# A nanobody against a DUF2188 domain

A helix-borne tryptophan is the landmark of this site on a DUF2188 domain-containing protein from Actinomycetes. Around it lie nonpolar side chains, glutamates and an extended, proline-rich tail. Every structure and outcome here is a computer prediction, and none comes from an experiment.

Target sequence: MTWYWRFLDPDGELMKDDDGGPAGRGVEFPTQSDAESWIGEHWRHLAESGVDSVILYEDERQVYGPMSLQPPE

Starting nanobody: QVQLQESGGGLVQAGGSLRLSCAASGNTSSIVRMGWYRQAPGKEREFVAGIFFGVTYYADSVKGRFTISRDNAKNTVYLQMNSLKPEDTAVYYCAALSRYSGPYYWGQGTQVTVSS

The two are predicted to dock like this:
């Protein structure tokens, strides 16, 4: 069981890293709580880098998301 | 649906302290982000402090003076405001966001007035 995030840009498109794979690939967590704590620590950096929203996965299953990183309107 | 109710506002002298509370009710287990915003008359609403998955963050204007905390058992977030200044006078609003998508939820606001 591997927990991880996928990042979407403002157009809702999956963001890629320099190698063409999903941005954030290789950053994996053993629990949902660990994944969520990581977002709490890094969400501002992600938003500054162009991440508009995030999707939480457990292996192949989408658990929830897209969850906005933007401030309320 | 989530409902938010602020309390703890009032009149206080400059240099004083207040503690605001925001109690959440309804489907509260999904709330992952809560925060405080404020709006003074004739000004745009501005961010004050927030907590996202247990991590706190603050506007520069309140760092060192205000502390946000959350009691998950009571589904309540607090804003401890110390060393208050007249420029802190505003209506303070609580806001919350669910992990399952949807709009931000807002409280109705509580007035804080800091006199010199």
């Amino acid at each position: 069981m591997t927990w991880y995030w996928r990042f979407l840009d403002p157009d809702g498109e999956l963001m890629k890293d320099d190698d063409g794979g999903p941005a954030g690939r290789g950053v994996e967590f053993p629990t949902q709580s660990d994944a969520e704590s990581w977002i709490g620590e890094h969400w501002r950096h992600l938003a500054e880098s162009g991440v508009d929203s995030v999707i939480l996965y457990e292996d192949e299953r989408q658990v929830y998301g897209p969850m906005s990183l933007q401030p309320p309107e | 649906q989530v409902q938010l109710q602020e309390s703890g506002g009032g009149l206080v002298q400059a240099g004083g302290s207040l503690r605001l509370s925001c109690a959440a009710s309804g489907n509260t287990s999904s709330i992952v982000r809560m925060g405080w915003y404020r709006q003074a008359p004739g000004k745009e609403r501005e961010f004050v402090a927030g907590i996202f998955f247990g991590v706190t963050y603050y506007a520069d204007s309140v760092k060192g003076r205000f502390t946000i905390s959350r009691d998950n058992a009571k589904n309540t977030v607090y804003l401890q405001m110390n060393s208050l200044k007249p420029e802190d006078t505003a209506v303070y609003y609580c806001a919350a966001l669910s992990r399952y998508s949807g709009p931000y939820y807002w409280g109705q606001g509580t007035q804080v007035t800091v006199s010199s």

Residues are numbered sequentially along each chain, without an antibody numbering scheme. The binder's CDR2 loop starts against the helical face around target Trp43, while CDR3 follows the tail from Tyr64 to Pro72. Each trial makes substitutions in the binder and is compared with the parent sequence, the best design up to that point.

## CDR3 and the target's tail

Problem: Trial 1 makes S98R in CDR3, where the serine only grazes target Met67. What does a long, charged side chain do here?

Solution: The modelled interaction gets much weaker, and the binder has no reliable placement. So light a contact does not explain the loss, though arginine may be too bulky for this part of the loop.

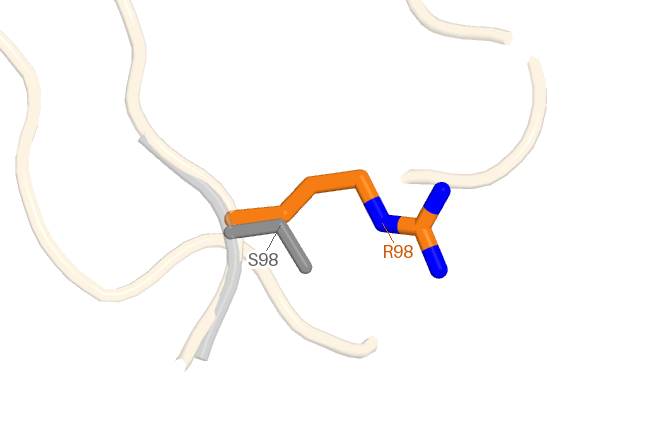
S98R is overlaid on the parent pose, with the old side chain gray and the new one orange; target residues, blue in these close-ups, are too distant to appear. Dashes in these pictures mark polar contacts in a single prediction; the text counts only contacts that most of the models share.

Problem: Trial 2 combines L97N, R99P and S101N. Leu97 brushes target Ser68, Arg99 rests on Tyr64, and Ser101 hydrogen-bonds to the backbone of Pro66. How does this CDR3 fare?

Solution: Predicted binding falls sharply, leaving the pose uncertain. Proline could both restrict the backbone and give up the packing on Tyr64, but no single substitution can be blamed.

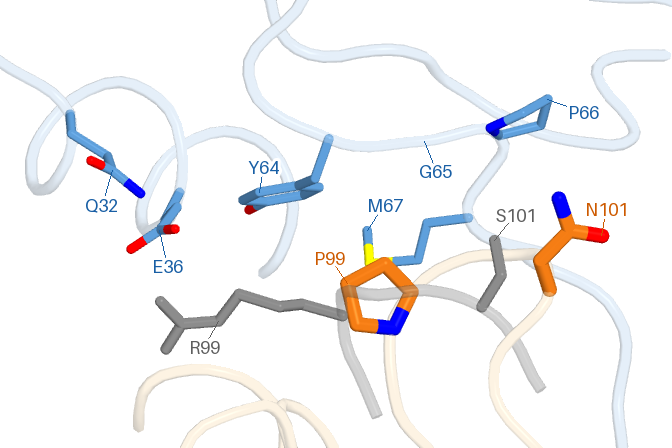
R99P and S101N are overlaid on the parent pose near target Glu36, Tyr64, Pro66 and Met67.

Problem: Trial 3 makes Y104W. This CDR3 tyrosine hydrogen-bonds to the backbone of target Gln70 and lies against Pro71 and Pro72. What follows from enlarging the ring?

Solution: The modelled interaction gets stronger, and Y104W joins the parent sequence. Trp104 keeps both proline contacts without the hydrogen bond. Proline rings stack well on aromatic faces, so the broader indole probably more than repays the lost bond.

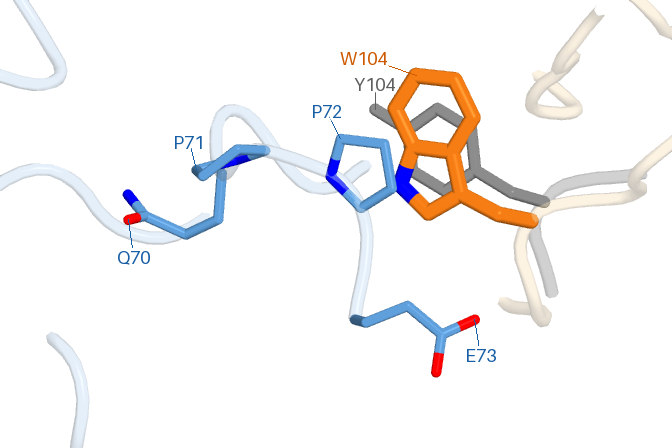
Y104W is shown beside target Gln70, Pro71 and Pro72.

## CDR2 and the helical face

Problem: Trial 4 makes V55L in CDR2, where valine sits against target Gly40 and Glu41. What does an extra carbon do?

Solution: The result is a far weaker modelled interaction with no dependable pose. Glycine lets a neighbour come very close to the helix backbone, and valine may already fill that space.

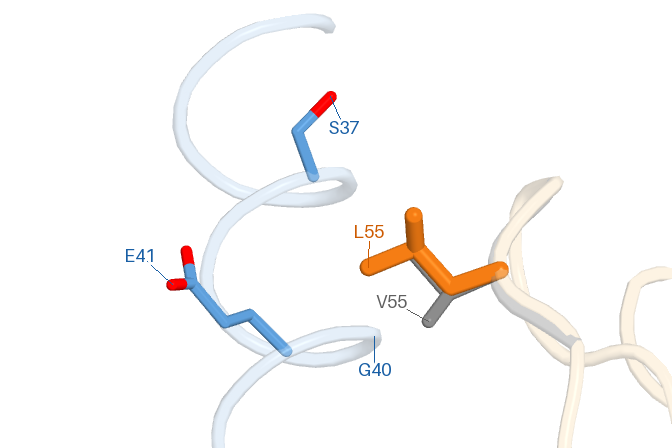
V55L is shown with target Ser37, Gly40 and Glu41.

Problem: Trial 5 pairs V55L with R99Y, changing the valine on target Gly40 and Glu41 and the arginine on Tyr64. How does the pair compare with the parent sequence?

Solution: Computed binding is again much weaker, and the complex is poorly defined. V55L does this alone, so the trial shows only that Tyr99 does not rescue it.

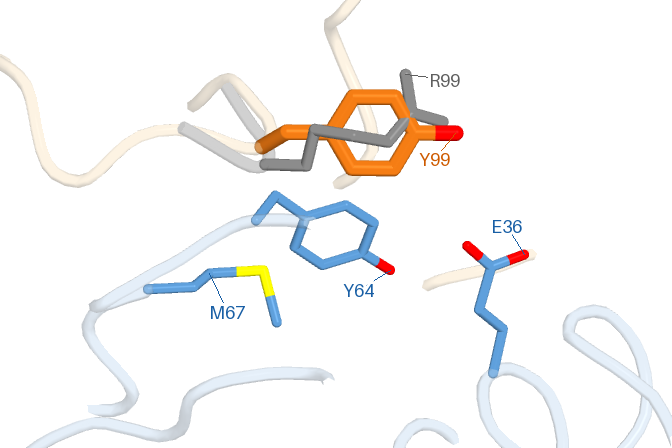
R99Y is shown near target Glu36, Tyr64 and Met67.

Problem: Trial 6 makes R33T, F52V and R99Y. In CDR1, Arg33 lies on target Trp43 and hydrogen-bonds to the Gln70 backbone. Phe52 contacts Ile39, Trp43, Met67 and Leu69, and Arg99 meets Tyr64. What is the combined effect?

Solution: The modelled interaction weakens greatly, and no trustworthy pose emerges. Threonine probably cannot reach the tail, and valine would leave much of the nonpolar patch uncovered.

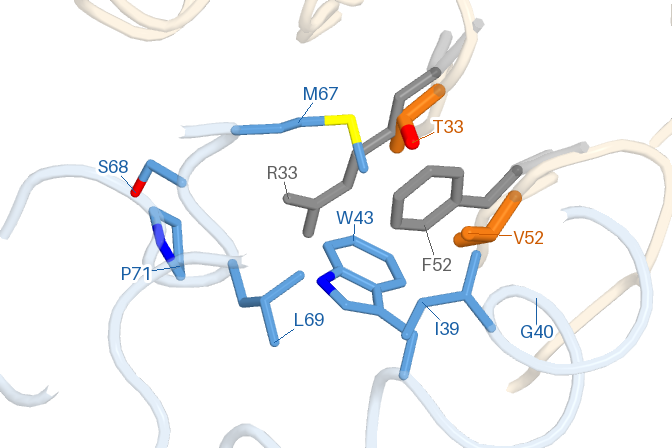
F52V and R33T are shown with target Ile39, Trp43, Met67 and Leu69.

Problem: Trial 7 brings F52H, F53Y and L97P. Phe52 covers the patch beside target Trp43, Phe53 touches Glu36, Ile39 and Met67, and Leu97 skims Ser68. What happens with more polar rings and a proline?

Solution: Predicted binding drops steeply, with the binder's position unresolved. Burying polar groups against isoleucine and methionine may be costly, though Pro97 could also distort CDR3.

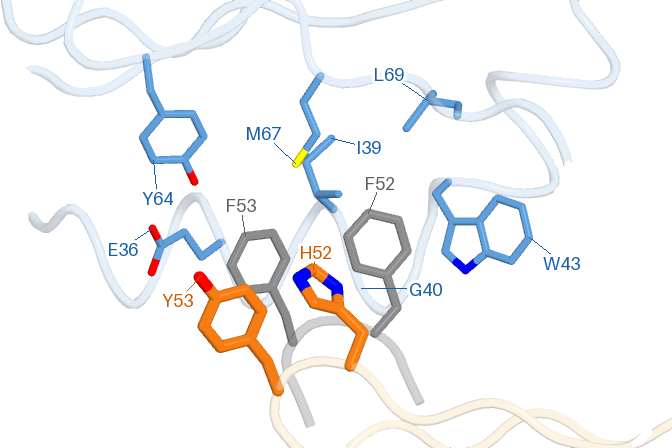
F52H and F53Y are overlaid on the parent pose near target Glu36, Ile39, Trp43 and Met67.

## The loop margins

Problem: Trial 8 makes T56P in CDR2 with S101N and G102N in CDR3. Thr56 and Gly102 have no lasting target contact, and Ser101 now only brushes Pro66. Do these positions matter?

Solution: A stronger modelled interaction results, and all three substitutions are carried forward. Asn101 lightly touches target Pro66, Met67 and Ser68, while Pro56 and Asn102 have no steady partner. The contacts explain little; adding proline and removing glycine may stiffen the loops. Asn101, also present in trial 2, is evidently tolerated in this setting.

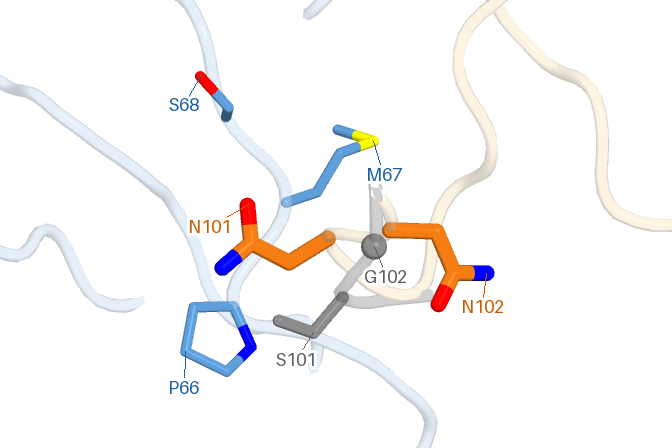
S101N and G102N are shown along target Pro66, Met67 and Ser68.

Problem: Trial 9 makes V55K and N101F. Val55 sits on target Gly40 and Glu41, and Asn101 skims Pro66 through Ser68. How do a positive charge and an aromatic ring fare?

Solution: The modelled interaction gets much weaker. Lys55 keeps Gly40 but forms no salt bridge with Glu41, Phe101 finds no steady partner, and binder Trp104 loses target Pro71. As with leucine, a longer side chain may fit poorly at position 55, although Phe101 could share the blame.

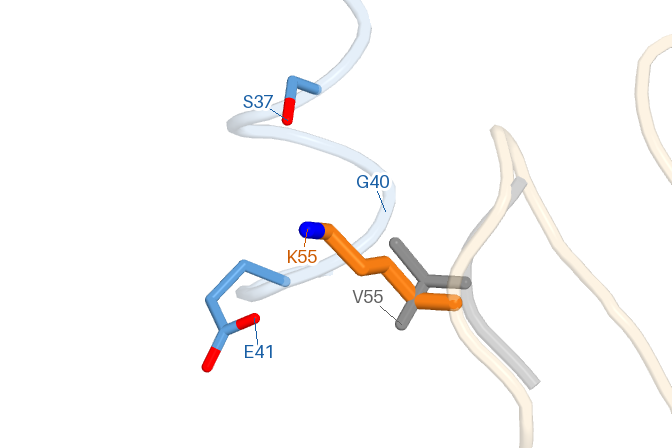
V55K is shown against target Ser37, Gly40 and Glu41.

## Around Trp43 and Ser68

Problem: Trial 10 combines F52W, Y57S and W104F. Phe52 occupies the nonpolar patch, Tyr57 leans on target Trp43 and Arg44, and Trp104 covers Pro71 and Pro72. What comes of redistributing aromatic bulk?

Solution: Expected binding is far weaker, with no convincing arrangement of the chains. Trp52 may crowd the patch while the two smaller residues give up packing, but these effects cannot be separated.

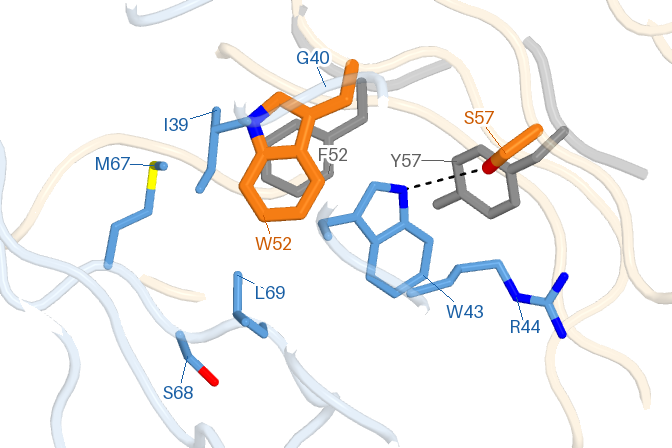
F52W and Y57S are shown with target Ile39, Trp43, Arg44 and Met67.

Problem: Trial 11 makes L97R, replacing a leucine in faint contact with target Ser68. What does arginine bring?

Solution: It greatly weakens the modelled interaction and leaves the pose in doubt. The slight contact does not account for this. Leucine may instead support the shape of CDR3, which would also fit the trials containing Asn97 and Pro97.

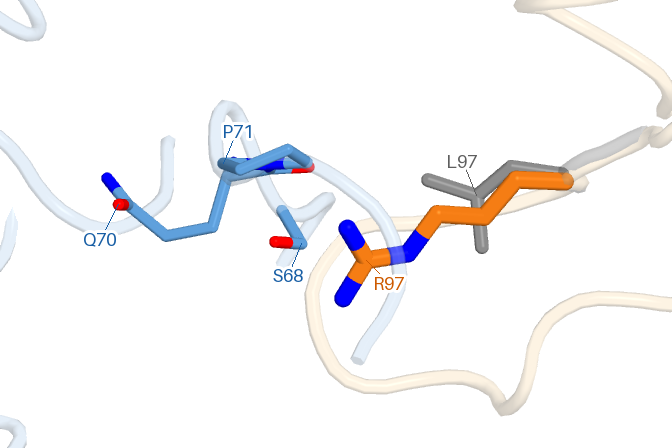
L97R is overlaid on the parent pose near target Ser68, Gln70 and Pro71.

Problem: Trial 12 makes R33Y, F52T and R99L. Arg33 links target Trp43 and the Gln70 backbone, Phe52 covers the nonpolar patch, and Arg99 lies on Tyr64. How does this set perform?

Solution: No reliable complex is predicted, and the modelled interaction is much weaker. Threonine is small and polar for the patch, and tyrosine may not reproduce arginine's backbone bonding.

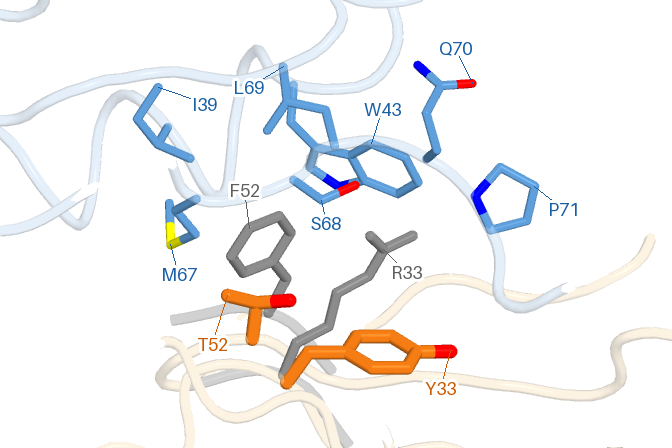
F52T and R33Y are overlaid on the parent pose near target Trp43, Met67, Leu69 and Gln70.

Problem: Trial 13 makes R33S, F52W and F53Y. Arg33 reaches target Trp43 and Gln70, and both phenylalanines touch Ile39 and Met67. What happens when the rings grow and their neighbour shrinks?

Solution: Computed binding declines sharply, without a settled pose. Any room freed by serine seems not to make up for the lost arginine or the altered rings.

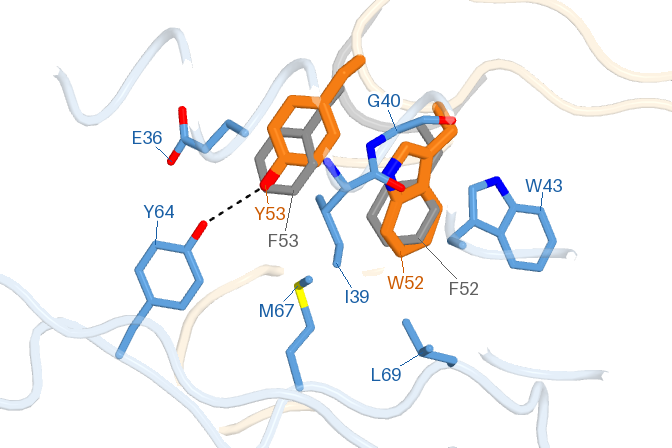
F52W and F53Y are shown with target Glu36, Ile39, Trp43 and Met67.

## Near Met67 and Glu36

Problem: Trial 14 makes V32A in CDR1 and P103R in CDR3. Val32 just reaches target Met67, and Pro103 has no steady target contact. What is the effect?

Solution: The modelled interaction gets stronger, and both substitutions enter the parent sequence. Ala32 still only grazes Met67 and Arg103 has no steady partner, but other binder residues shift. Arg33 gains a hydrogen bond to the target's Ser68 backbone, Arg99 forms a salt bridge with Glu36, and Asn102 settles on Met67. Meanwhile Arg33 leaves Trp43 and Trp104 leaves Pro71. The pair probably lets the loops reseat, though neither substitution can be credited alone.

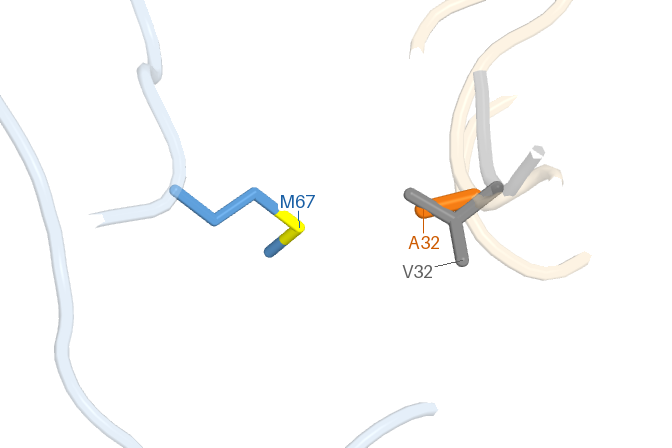
V32A is shown next to target Met67.

Problem: Trial 15 makes R33K, F53M and R99E. Arg33 bonds to the backbone of target Ser68 and Gln70, Phe53 touches Glu36, Ile39 and Met67, and Arg99 pairs with Glu36 while lying on Tyr64. How does the interface respond?

Solution: Predicted binding becomes much weaker. Lys33 loses the backbone bonds and merely brushes target Trp43 and Leu69, and Met53 misses Ile39. Glu99 keeps Tyr64 but puts a negative charge beside Glu36. Repulsion, lost hydrogen bonds and thinner packing may all contribute.

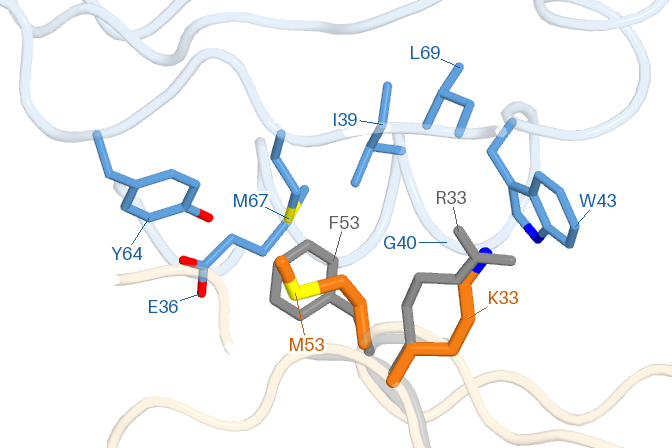
F53M and R33K are shown with target Glu36, Ile39, Trp43 and Leu69.

## The patch between Ile39 and Leu69

Problem: Trial 16 makes F52Y alone, at the ring touching target Ile39, Trp43, Met67 and Leu69. What does one hydroxyl change?

Solution: The modelled interaction gets weaker. Tyr52 keeps the same partners, but binder Arg33 loses its bond to target Ser68 and returns to Trp43. The hydroxyl may be awkward to bury and may disturb the nearby arginine.

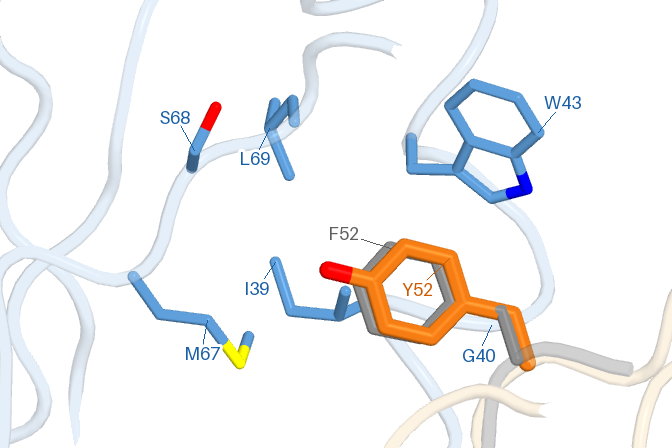
F52Y is shown among target Ile39, Trp43, Met67, Ser68 and Leu69.

Problem: Trial 17 pairs F52H with R99W, replacing the ring on that patch and the arginine that meets target Glu36 and Tyr64. How do the new rings fare?

Solution: A much weaker interaction is predicted. His52 hydrogen-bonds to target Trp43 and touches it and Gly40, but abandons Ile39, Met67 and Leu69. Trp99 contacts Tyr64 and Met67 without a salt bridge. Elsewhere, binder Ala32 presses on Met67, Arg33 loses Ser68 and Tyr100 loses Tyr64. The new contacts apparently cannot replace the nonpolar cover and charge pairing.

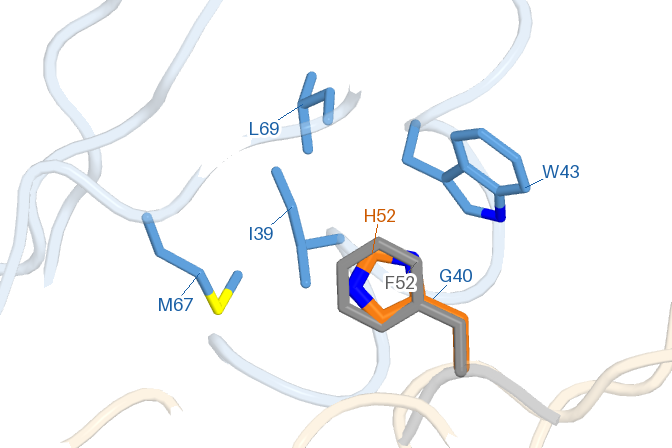
F52H is shown with target Ile39, Gly40, Trp43 and Met67.

Problem: Trial 18 makes R33I, F52D and L97F. Arg33 holds the target backbone at Ser68 and Gln70, Phe52 covers the patch, and Leu97 grazes Met67 and Ser68. What does this exchange of polar and nonpolar groups do?

Solution: The modelled interaction weakens drastically, and the docking is uncertain. Isoleucine's side chain cannot donate hydrogen bonds, and aspartate would bring charge into nonpolar surroundings, so either could be responsible. The part played by Phe97 is unknown.

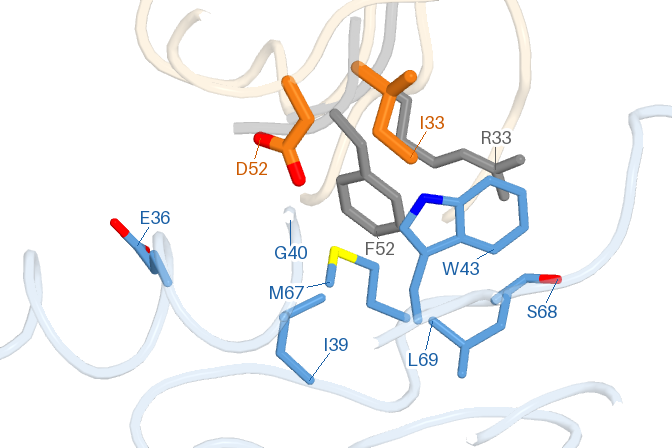
F52D and R33I are overlaid on the parent pose near target Ile39, Trp43, Met67 and Leu69.

Problem: Trial 19 combines F52Y, F53L and Y100D. The two phenylalanines share target Ile39 and Met67, and Tyr100 rests on Tyr64. What is the outcome?

Solution: Computed binding is far weaker. Tyr52 bonds to the target's Ser68 backbone but loses Ile39, Leu53 loses Met67, and Asp100 has no steady contact. Binder Arg33 trades Ser68 for Trp43, and Asn102 leaves Met67. The drop exceeds that of F52Y alone, suggesting that at least one of the rings at 53 and 100 matters.

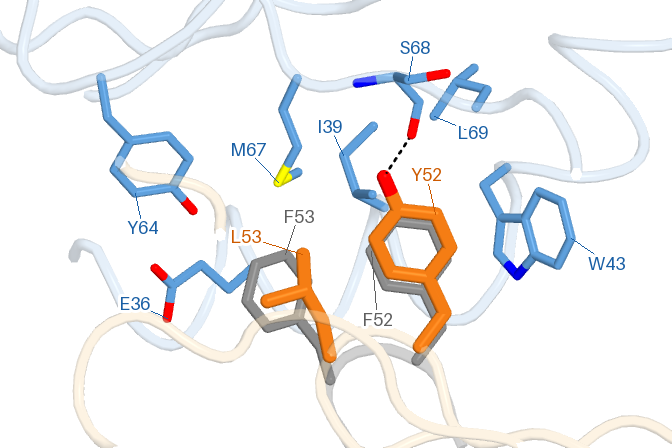
F52Y and F53L are shown with target Glu36, Ile39, Trp43, Met67 and Ser68.

## What this target wants from a binder

The best design comes from trial 14 and carries V32A, T56P, S101N, G102N, P103R and Y104W. Its modelled interaction is much stronger than the starting nanobody's, and its interface is predicted with confidence.

Final sequence: QVQLQESGGGLVQAGGSLRLSCAASGNTSSIARMGWYRQAPGKEREFVAGIFFGVPYYADSVKGRFTISRDNAKNTVYLQMNSLKPEDTAVYYCAALSRYNNRWYWGQGTQVTVSS

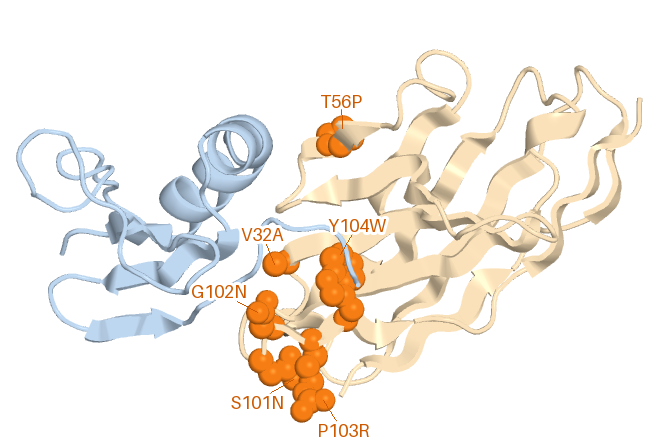
The final complex shows the target in pale blue, the binder in pale orange and the side chains that differ from the start as orange spheres.

On the helical face, the predictions favor phenylalanine at binder position 52, covering target Ile39, Trp43, Met67 and Leu69. Phe53 extends that cover, Tyr57 rests on Trp43, and a compact valine at 55 fits against Gly40 and Glu41.

Along the tail, they favor hydrogen-bond donors for the exposed target backbone: Arg33 reaches Ser68 and Gln70, and Asn102 reaches Ser68 while lying on Met67. Arg99 supplies a positive charge for target Glu36 and joins Tyr100 on Tyr64. Target Pro72 suits aromatic company, provided by Trp104 and the framework's Tyr37 and Trp106.

The predictions argue against polar or differently sized residues at binder position 52, longer side chains at 55, arginine at 97 or 98, and negative charge facing target Glu36. Support for keeping Arg33, Phe53, Tyr57, Arg99 and Tyr100 is less direct, since each is replaced only alongside other substitutions. The predicted gains come from a broader ring at 104 and from grouped changes at loop positions that start with little target contact, with the CDR2 contact residues left intact.